# Nanobody mutations against a Kosmotogaceae PIN-family protein

The target is a putative toxin-antitoxin system toxin component of the PIN family, from Kosmotogaceae.

Target sequence: MRIVLDTNVLVSALINPYGKPAAVLNAILSRFVVPCYDARIIDEYERVLRRPRFQFSNDDIRSLLDFFLREGSFGSPEPVSIKLPDLSDLPFVEVARASGAPIVTGNAKHFPENLARVMSPAMLVDVIHKRY

Starting nanobody, numbered sequentially along the chain: QVQLQESGGGLVQAGGSLRLSCAASGRIENLFGMGWFRQAPGKEREFVAAILLFDGRTYDADSVKGRFAISRDNAKNTVYLQMNSLKPEDTAVYYCAARTNLLDYRDPSNYQYWGQGTQVTVSS

Computed backbone of the complex, before any changes:
Amino acid sequence: MRIVLDTNVLVSALINPYGKPAAVLNAILSRFVVPCYDARIIDEYERVLRRPRFQFSNDDIRSLLDFFLREGSFGSPEPVSIKLPDLSDLPFVEVARASGAPIVTGNAKHFPENLARVMSPAMLVDVIHKRY
Amino acid sequence: QVQLQESGGGLVQAGGSLRLSCAASGRIENLFGMGWFRQAPGKEREFVAAILLFDGRTYDADSVKGRFAISRDNAKNTVYLQMNSLKPEDTAVYYCAARTNLLDYRDPSNYQYWGQGTQVTVSS
């Protein structure tokens, strides 16, 4: 199953290992779920994860992002000419449209549902449990 | 939640070798990494080696680089510390530890689960 992972879900997974975001990340690291990305998305992951307040190890961030690059799927962006509430969300919508994969996010209001499918971390965990 | 069980410690002559093992059990799906620390009498607990469980990448302390190697066996949920060319200054209690975060792997305060320790004694 392929997804487009919102950066905030990735951050939440790394801060709280026992929540639904963490269950999504564990499914990715176990290769049950394939993350779709492009260069803009990976650059955002790196920039956000390297923020000093998180105190994540730079070595471990590199290893995690290398895993996404190696085991995930590059999504060829499909250009979208629309207004979004936050223009930083555009890469996620474009990759989701190109891949046909849902965006997994805790903040669905940022993503117009007429442009791409949107799922919460909890909804994805339920889908995983039903299939496996 | 996670239990860690070390084995393989003992007495060895300088220049010798030992292999430590650490078996993890319980809710291990949340672990990002495991590592080895050591503590000599009167000293602070010091980083020896770490491994990331999702990709197998390893890190070693400078003091043991080239002599010690951390590895894993995914089939048994076990990590190992191969210790070669042992010196008297390697004498310590060696602890296995596991972490659920990606914070600094050299800092023992970032590890949530600890084994009981195994004594390694290197004689002259």

All structures and binding changes described here come from computational prediction, not laboratory measurement.

## Contacts from the three CDR loops

The first variant changes the nanobody's Glu29 to Leu in CDR1, and Leu103 to Arg and Asp104 to Ser in CDR3. It is expected to reduce affinity sharply. Leu103 originally rests against the target's Gln55 and Phe56, while the two acidic residues only graze the target. The variant cannot be placed reliably, and no single mutation can be blamed.

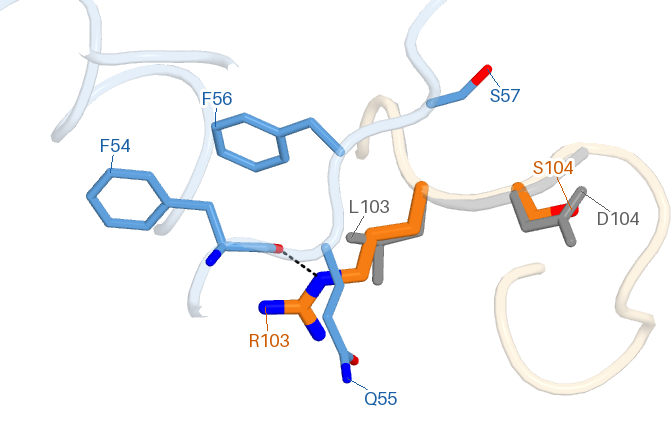
Leu103 to Arg and Asp104 to Ser near target Gln55 and Phe56, with old side chains gray, new ones orange and target residues blue. Throughout, dashed lines are the polar contacts of just the one model drawn; the description keeps to bonds found in a majority of the models.

Changing Asn30 to Phe in CDR1 is also expected to reduce affinity greatly. Asparagine lies against target Tyr18 and hydrogen-bonds to target Asn26. With phenylalanine, no dependable binding mode emerges, perhaps because the ring is bulkier and cannot make that bond.

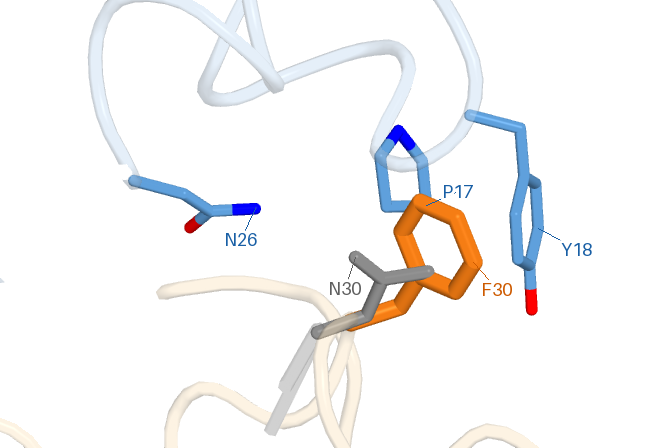
Asn30 to Phe beside target Pro17, Tyr18 and Asn26.

With Leu103 to Thr alone, a large drop in affinity is expected. Threonine merely brushes target Gln55, Ser57 and Asp60, losing leucine's packing on Gln55 and Phe56. The neighboring Leu102 gains contact with target Phe56 and Leu64, but this apparently cannot replace the longer nonpolar side chain.

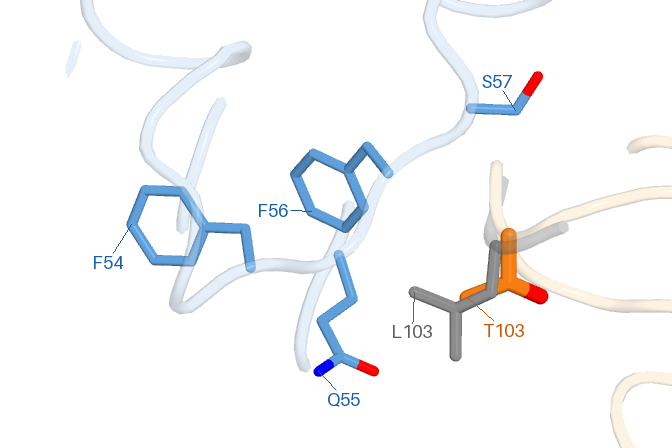
Leu103 to Thr beside target Gln55, Phe56 and Ser57.

The next variant combines Asp55 to Gln and Arg57 to Pro in CDR2 with Asp104 to Leu. It is expected to reduce affinity substantially. Both aspartates are peripheral, but Arg57 hydrogen-bonds to target Ser63 and forms a salt bridge with target Asp66. Proline can do neither and constrains the backbone, making it a plausible culprit, although the variant's position on the target is uncertain.

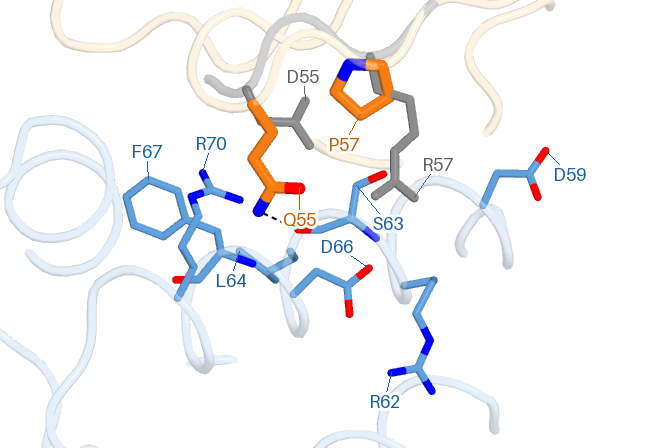
Asp55 to Gln and Arg57 to Pro near target Ser63, Asp66 and Arg70.

Mutating Phe32 to Tyr in CDR1 is expected to enhance affinity greatly. Both rings sit against the target's Leu14, Leu25 and Leu29, so the contacts do not explain the gain. Tyrosine adds a polar hydroxyl, but no new hydrogen bond appears. This variant becomes the current lead.

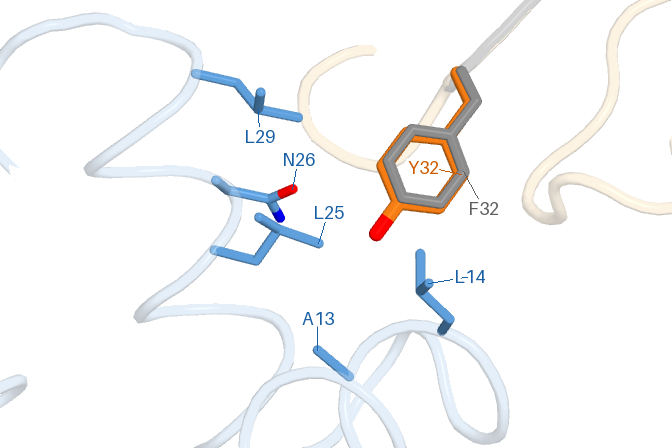
Phe32 to Tyr beside target Leu14, Leu25, Asn26 and Leu29.

On this lead, Asn30 to Lys, Leu102 to Tyr and Tyr105 to Asp are together expected to reduce affinity sharply. No reliable complex is predicted, and each mutation alters an existing contact. Asn30 bonds to target Asn26. In CDR3, Leu102 packs against target Leu14 and Asp60 and bonds backbone to backbone with target Ser57. Tyr105 hydrogen-bonds to target Asp59, which an aspartate might instead repel.

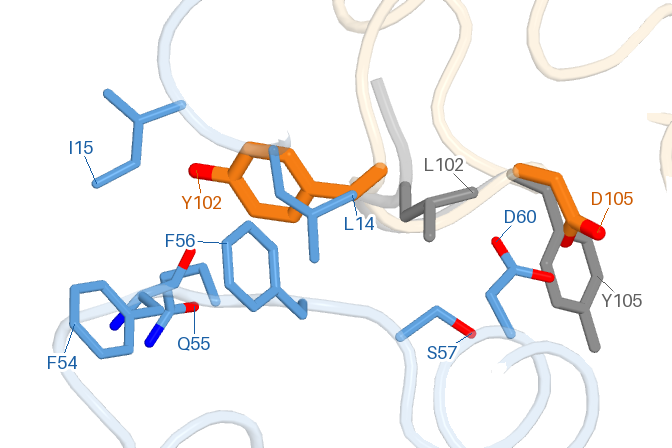
Leu102 to Tyr and Tyr105 to Asp, laid onto the earlier design's pose, near target Leu14, Ser57 and Asp60.

Arg27 to Ser in CDR1 is expected to leave affinity about the same. Arginine only skims target Tyr18, and serine makes no lasting contact, so there seems little to lose here. The current lead is kept.

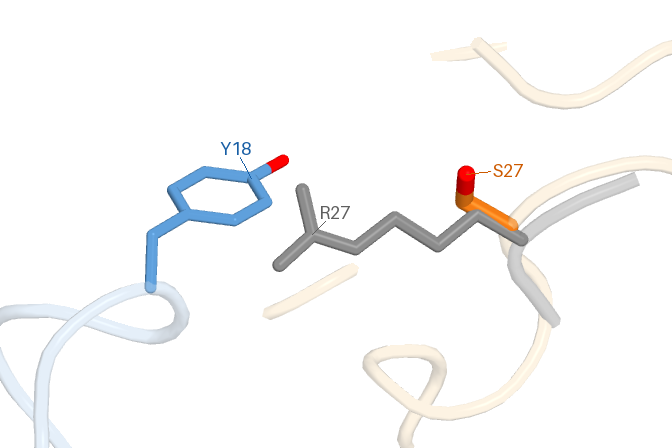
Arg27 to Ser near target Tyr18.

## Packing and polar contacts around the target's Phe56 to Phe67

Replacing Leu103 with Ser is expected to reduce affinity by a wide margin. Like threonine, serine makes only glancing contact with target Gln55, Ser57 and Asp60, and the nanobody's Tyr32 also loses its packing on target Leu25. Both small polar replacements suggest that position 103 needs leucine's reach and nonpolar surface.

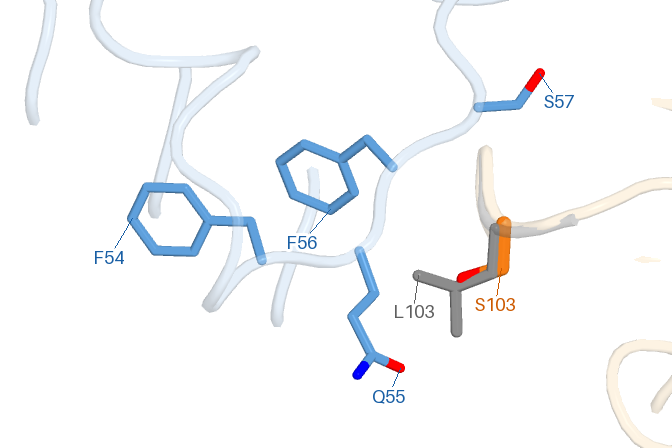
Leu103 to Ser beside target Gln55, Phe56 and Ser57.

A large reduction in affinity is likewise expected when the nanobody's Phe54, in CDR2, changes to Val. The ring spans target Leu29, Ser63, Leu64 and Phe67, a mostly hydrophobic helical surface. Valine is nonpolar too, but is probably too short to cover it, and the variant has no well-defined placement.

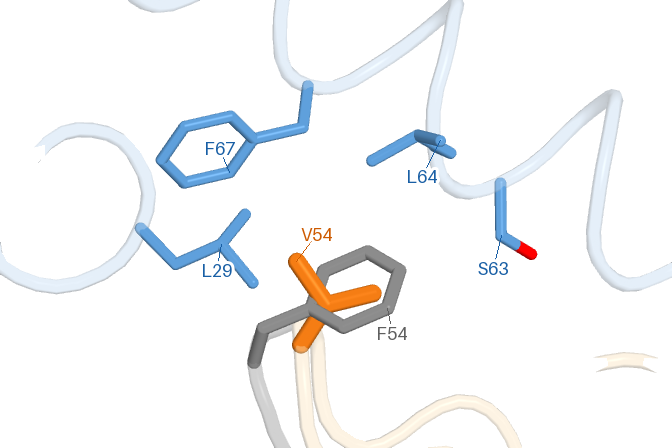
Nanobody Phe54 to Val beside target Leu29, Ser63, Leu64 and Phe67.

Combining Tyr32 to Gln, Phe54 to Glu and Leu103 to His is expected to reduce affinity severely. The original side chains all pack against nonpolar target residues, including Leu25, Phe67 and Phe56 respectively. Polar replacements probably suit those surfaces less well, but the predicted complex is too uncertain to show how.

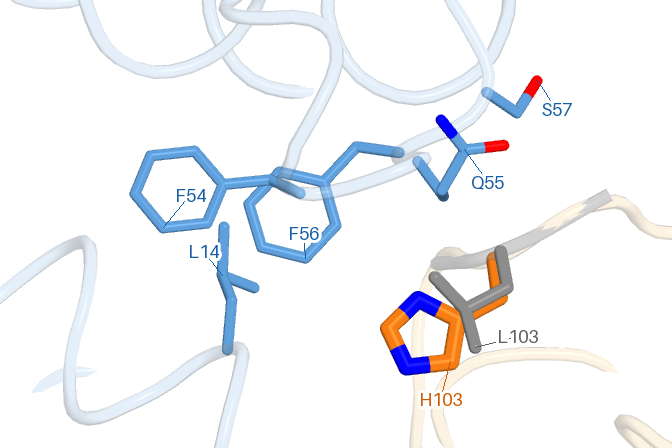
Leu103 to His, laid onto the earlier design's pose, near target Gln55 and Phe56.

For Leu52 to His in CDR2, the expectation is again greatly reduced affinity. Histidine keeps leucine's packing on target Asp60 and adds hydrogen bonds to Asp60 and Ser63. Elsewhere, the nanobody's Asp55 gains a bond to target Ser63 and Leu102 reaches target Leu64, while Asn30 loses its packing on target Tyr18. These contacts do not readily explain the loss, and they show that extra hydrogen bonds need not improve a prediction.

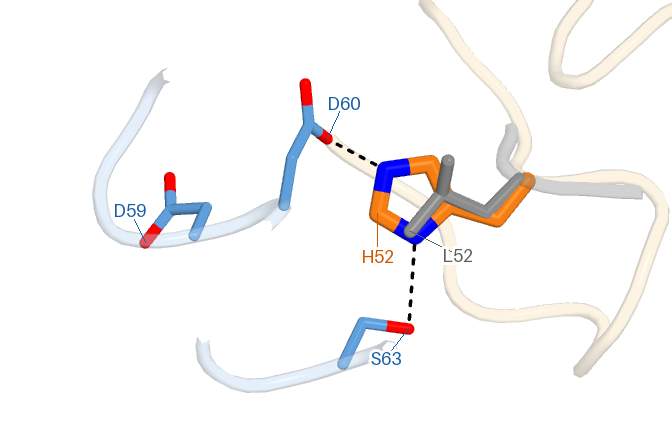
Leu52 to His beside target Asp59, Asp60 and Ser63.

## CDR1 and CDR2 along the target's helices

A variant with Tyr32 to Phe, Asp107 to Asn and Gln112 to Asp is expected to reduce affinity. Positions 107 and 112, in CDR3, have no sustained target contact before or after, and phenylalanine meets the same target leucines as tyrosine. The result fits the earlier preference for tyrosine, though the other mutations may contribute.

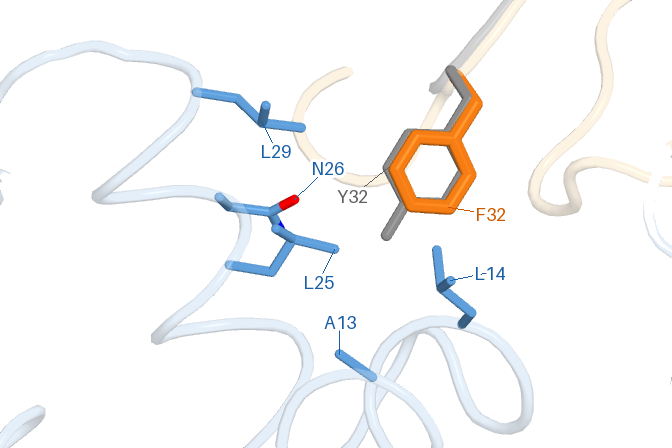
Tyr32 to Phe beside target Leu14, Leu25 and Leu29.

Together, Tyr32 to Thr, Tyr59 to Phe in CDR2 and Leu103 to Ser are expected to reduce affinity heavily. The variant has no trustworthy binding mode. It removes the ring that covers the target leucines and the Tyr59 hydroxyl that bonds to target Asp60. Leu103 to Ser already causes a large predicted loss alone, so little can be learned about its companions.

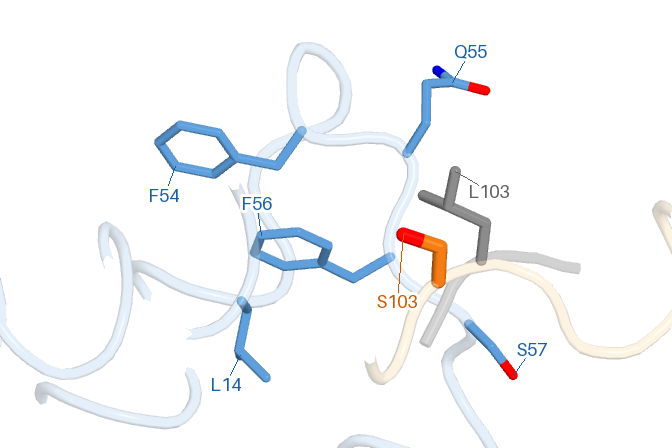
Leu103 to Ser near target Gln55, Phe56 and Ser57.

The combination of Tyr32 to Arg, Asp55 to Asn and Tyr59 to Thr is expected to enhance affinity. Arg32 gives up packing on target Leu14 and Leu25, but keeps Leu29 and hydrogen-bonds to Asn26. Asn55 bonds to target Ser63, which aspartate only grazed.

Thr59 loses tyrosine's contacts with target Asp59 and Asp60, and Tyr105 stops packing on Asp59. The nanobody's Arg57 now lies against target Asp59, bonds to its backbone and forms a salt bridge with Asp60. The smaller threonine may make room for this, but no variant isolates the cause. All three mutations are carried forward in the current lead.

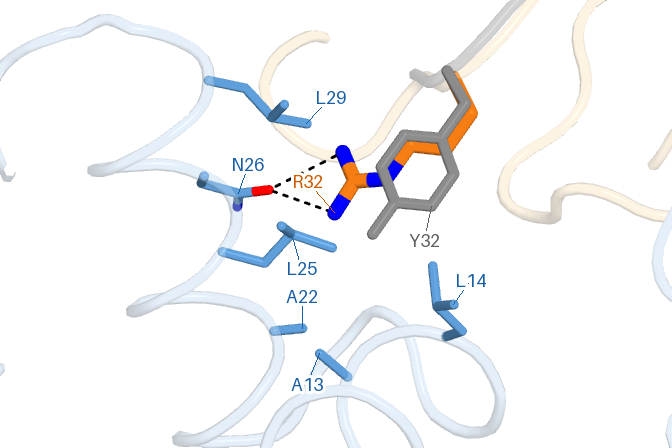
Tyr32 to Arg beside target Leu14, Leu25, Asn26 and Leu29.

From there, Arg57 to Leu is expected to reduce affinity. The salt bridge to target Asp60 and the bonds to Asp59 and Ser63 give way to a faint contact with Ser63, and Arg32 loses its packing on target Leu29. This acidic patch appears to favor a positively charged hydrogen-bond donor.

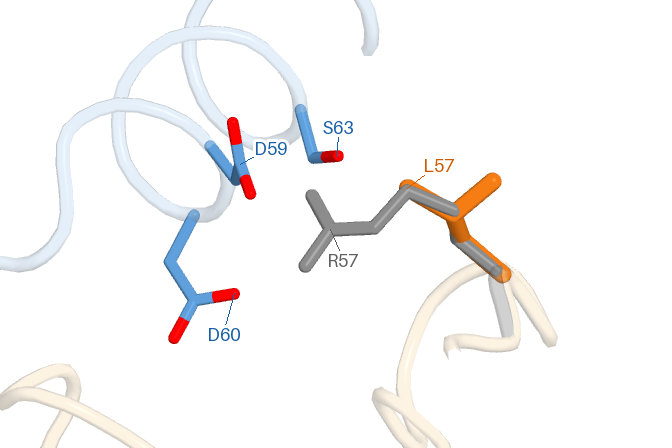
Arg57 to Leu beside target Asp59, Asp60 and Ser63.

Little change in affinity is expected from Glu29 to Asn. Either side chain sits at the fringe of target Asn26, which suggests that the charge matters little. The current lead stays.

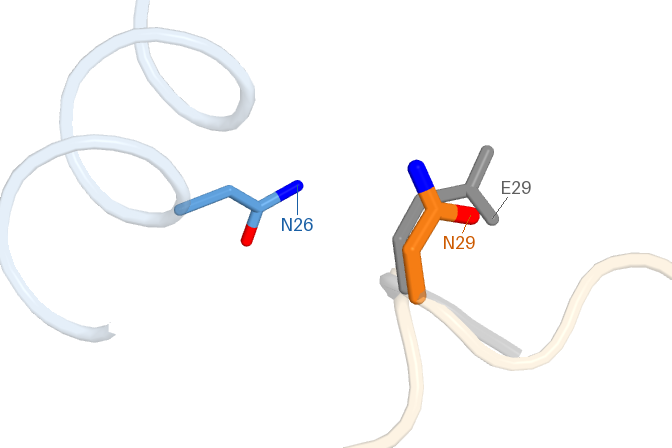
Glu29 to Asn near target Asn26.

Arg27 to Leu is expected to leave affinity essentially unchanged, and is not adopted. The light contact with target Tyr18 disappears, as does the packing of Arg32 on target Leu29. As with serine, position 27 seems to contribute little.

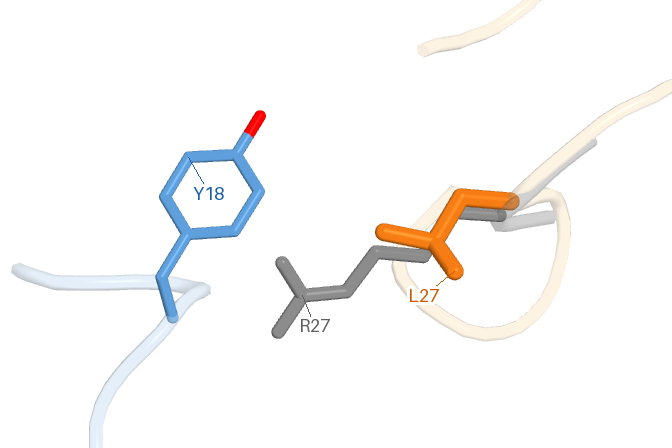
Arg27 to Leu near target Tyr18.

## The interface as a whole

The best design differs from the start by Phe32 to Arg (by way of Tyr), Asp55 to Asn and Tyr59 to Thr. Its interface is predicted with confidence, and its affinity is expected to be greatly enhanced over the starting nanobody's.

Final sequence: QVQLQESGGGLVQAGGSLRLSCAASGRIENLRGMGWFRQAPGKEREFVAAILLFNGRTTDADSVKGRFAISRDNAKNTVYLQMNSLKPEDTAVYYCAARTNLLDYRDPSNYQYWGQGTQVTVSS

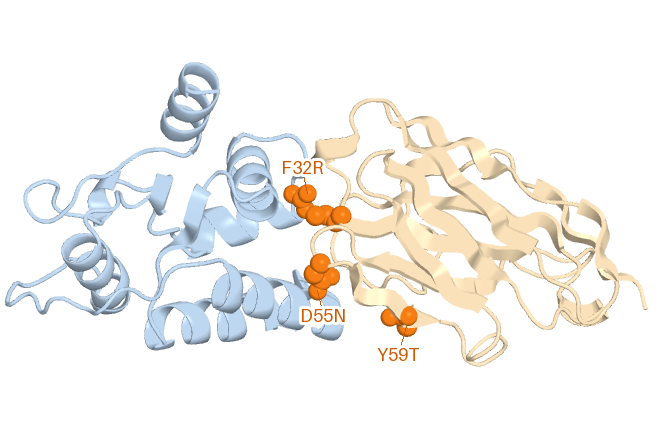
The whole final complex, with the target pale blue, the nanobody pale orange and side chains that differ from the start as orange spheres.

The predictions favor substantial nonpolar side chains at the nanobody's positions 54 and 103: phenylalanine against target Leu29, Leu64 and Phe67, and leucine against target Gln55 and Phe56. They also favor Asn30 for bonding to target Asn26, and Arg57 facing target Asp59 and Asp60. Position 32 does well with tyrosine or, alongside Asn55 and Thr59, with arginine; both combine a packing surface with a polar tip.

The nanobody's Arg99, Thr100, Leu102, Tyr105 and Tyr113 also contact the target, though none is tested alone. Positions 27 and 29 appear tolerant but yield no predicted gain. The predictions argue against valine at 54, small polar residues at 103, phenylalanine at 30, leucine at 57, and histidine in place of Leu52, even though it adds hydrogen bonds.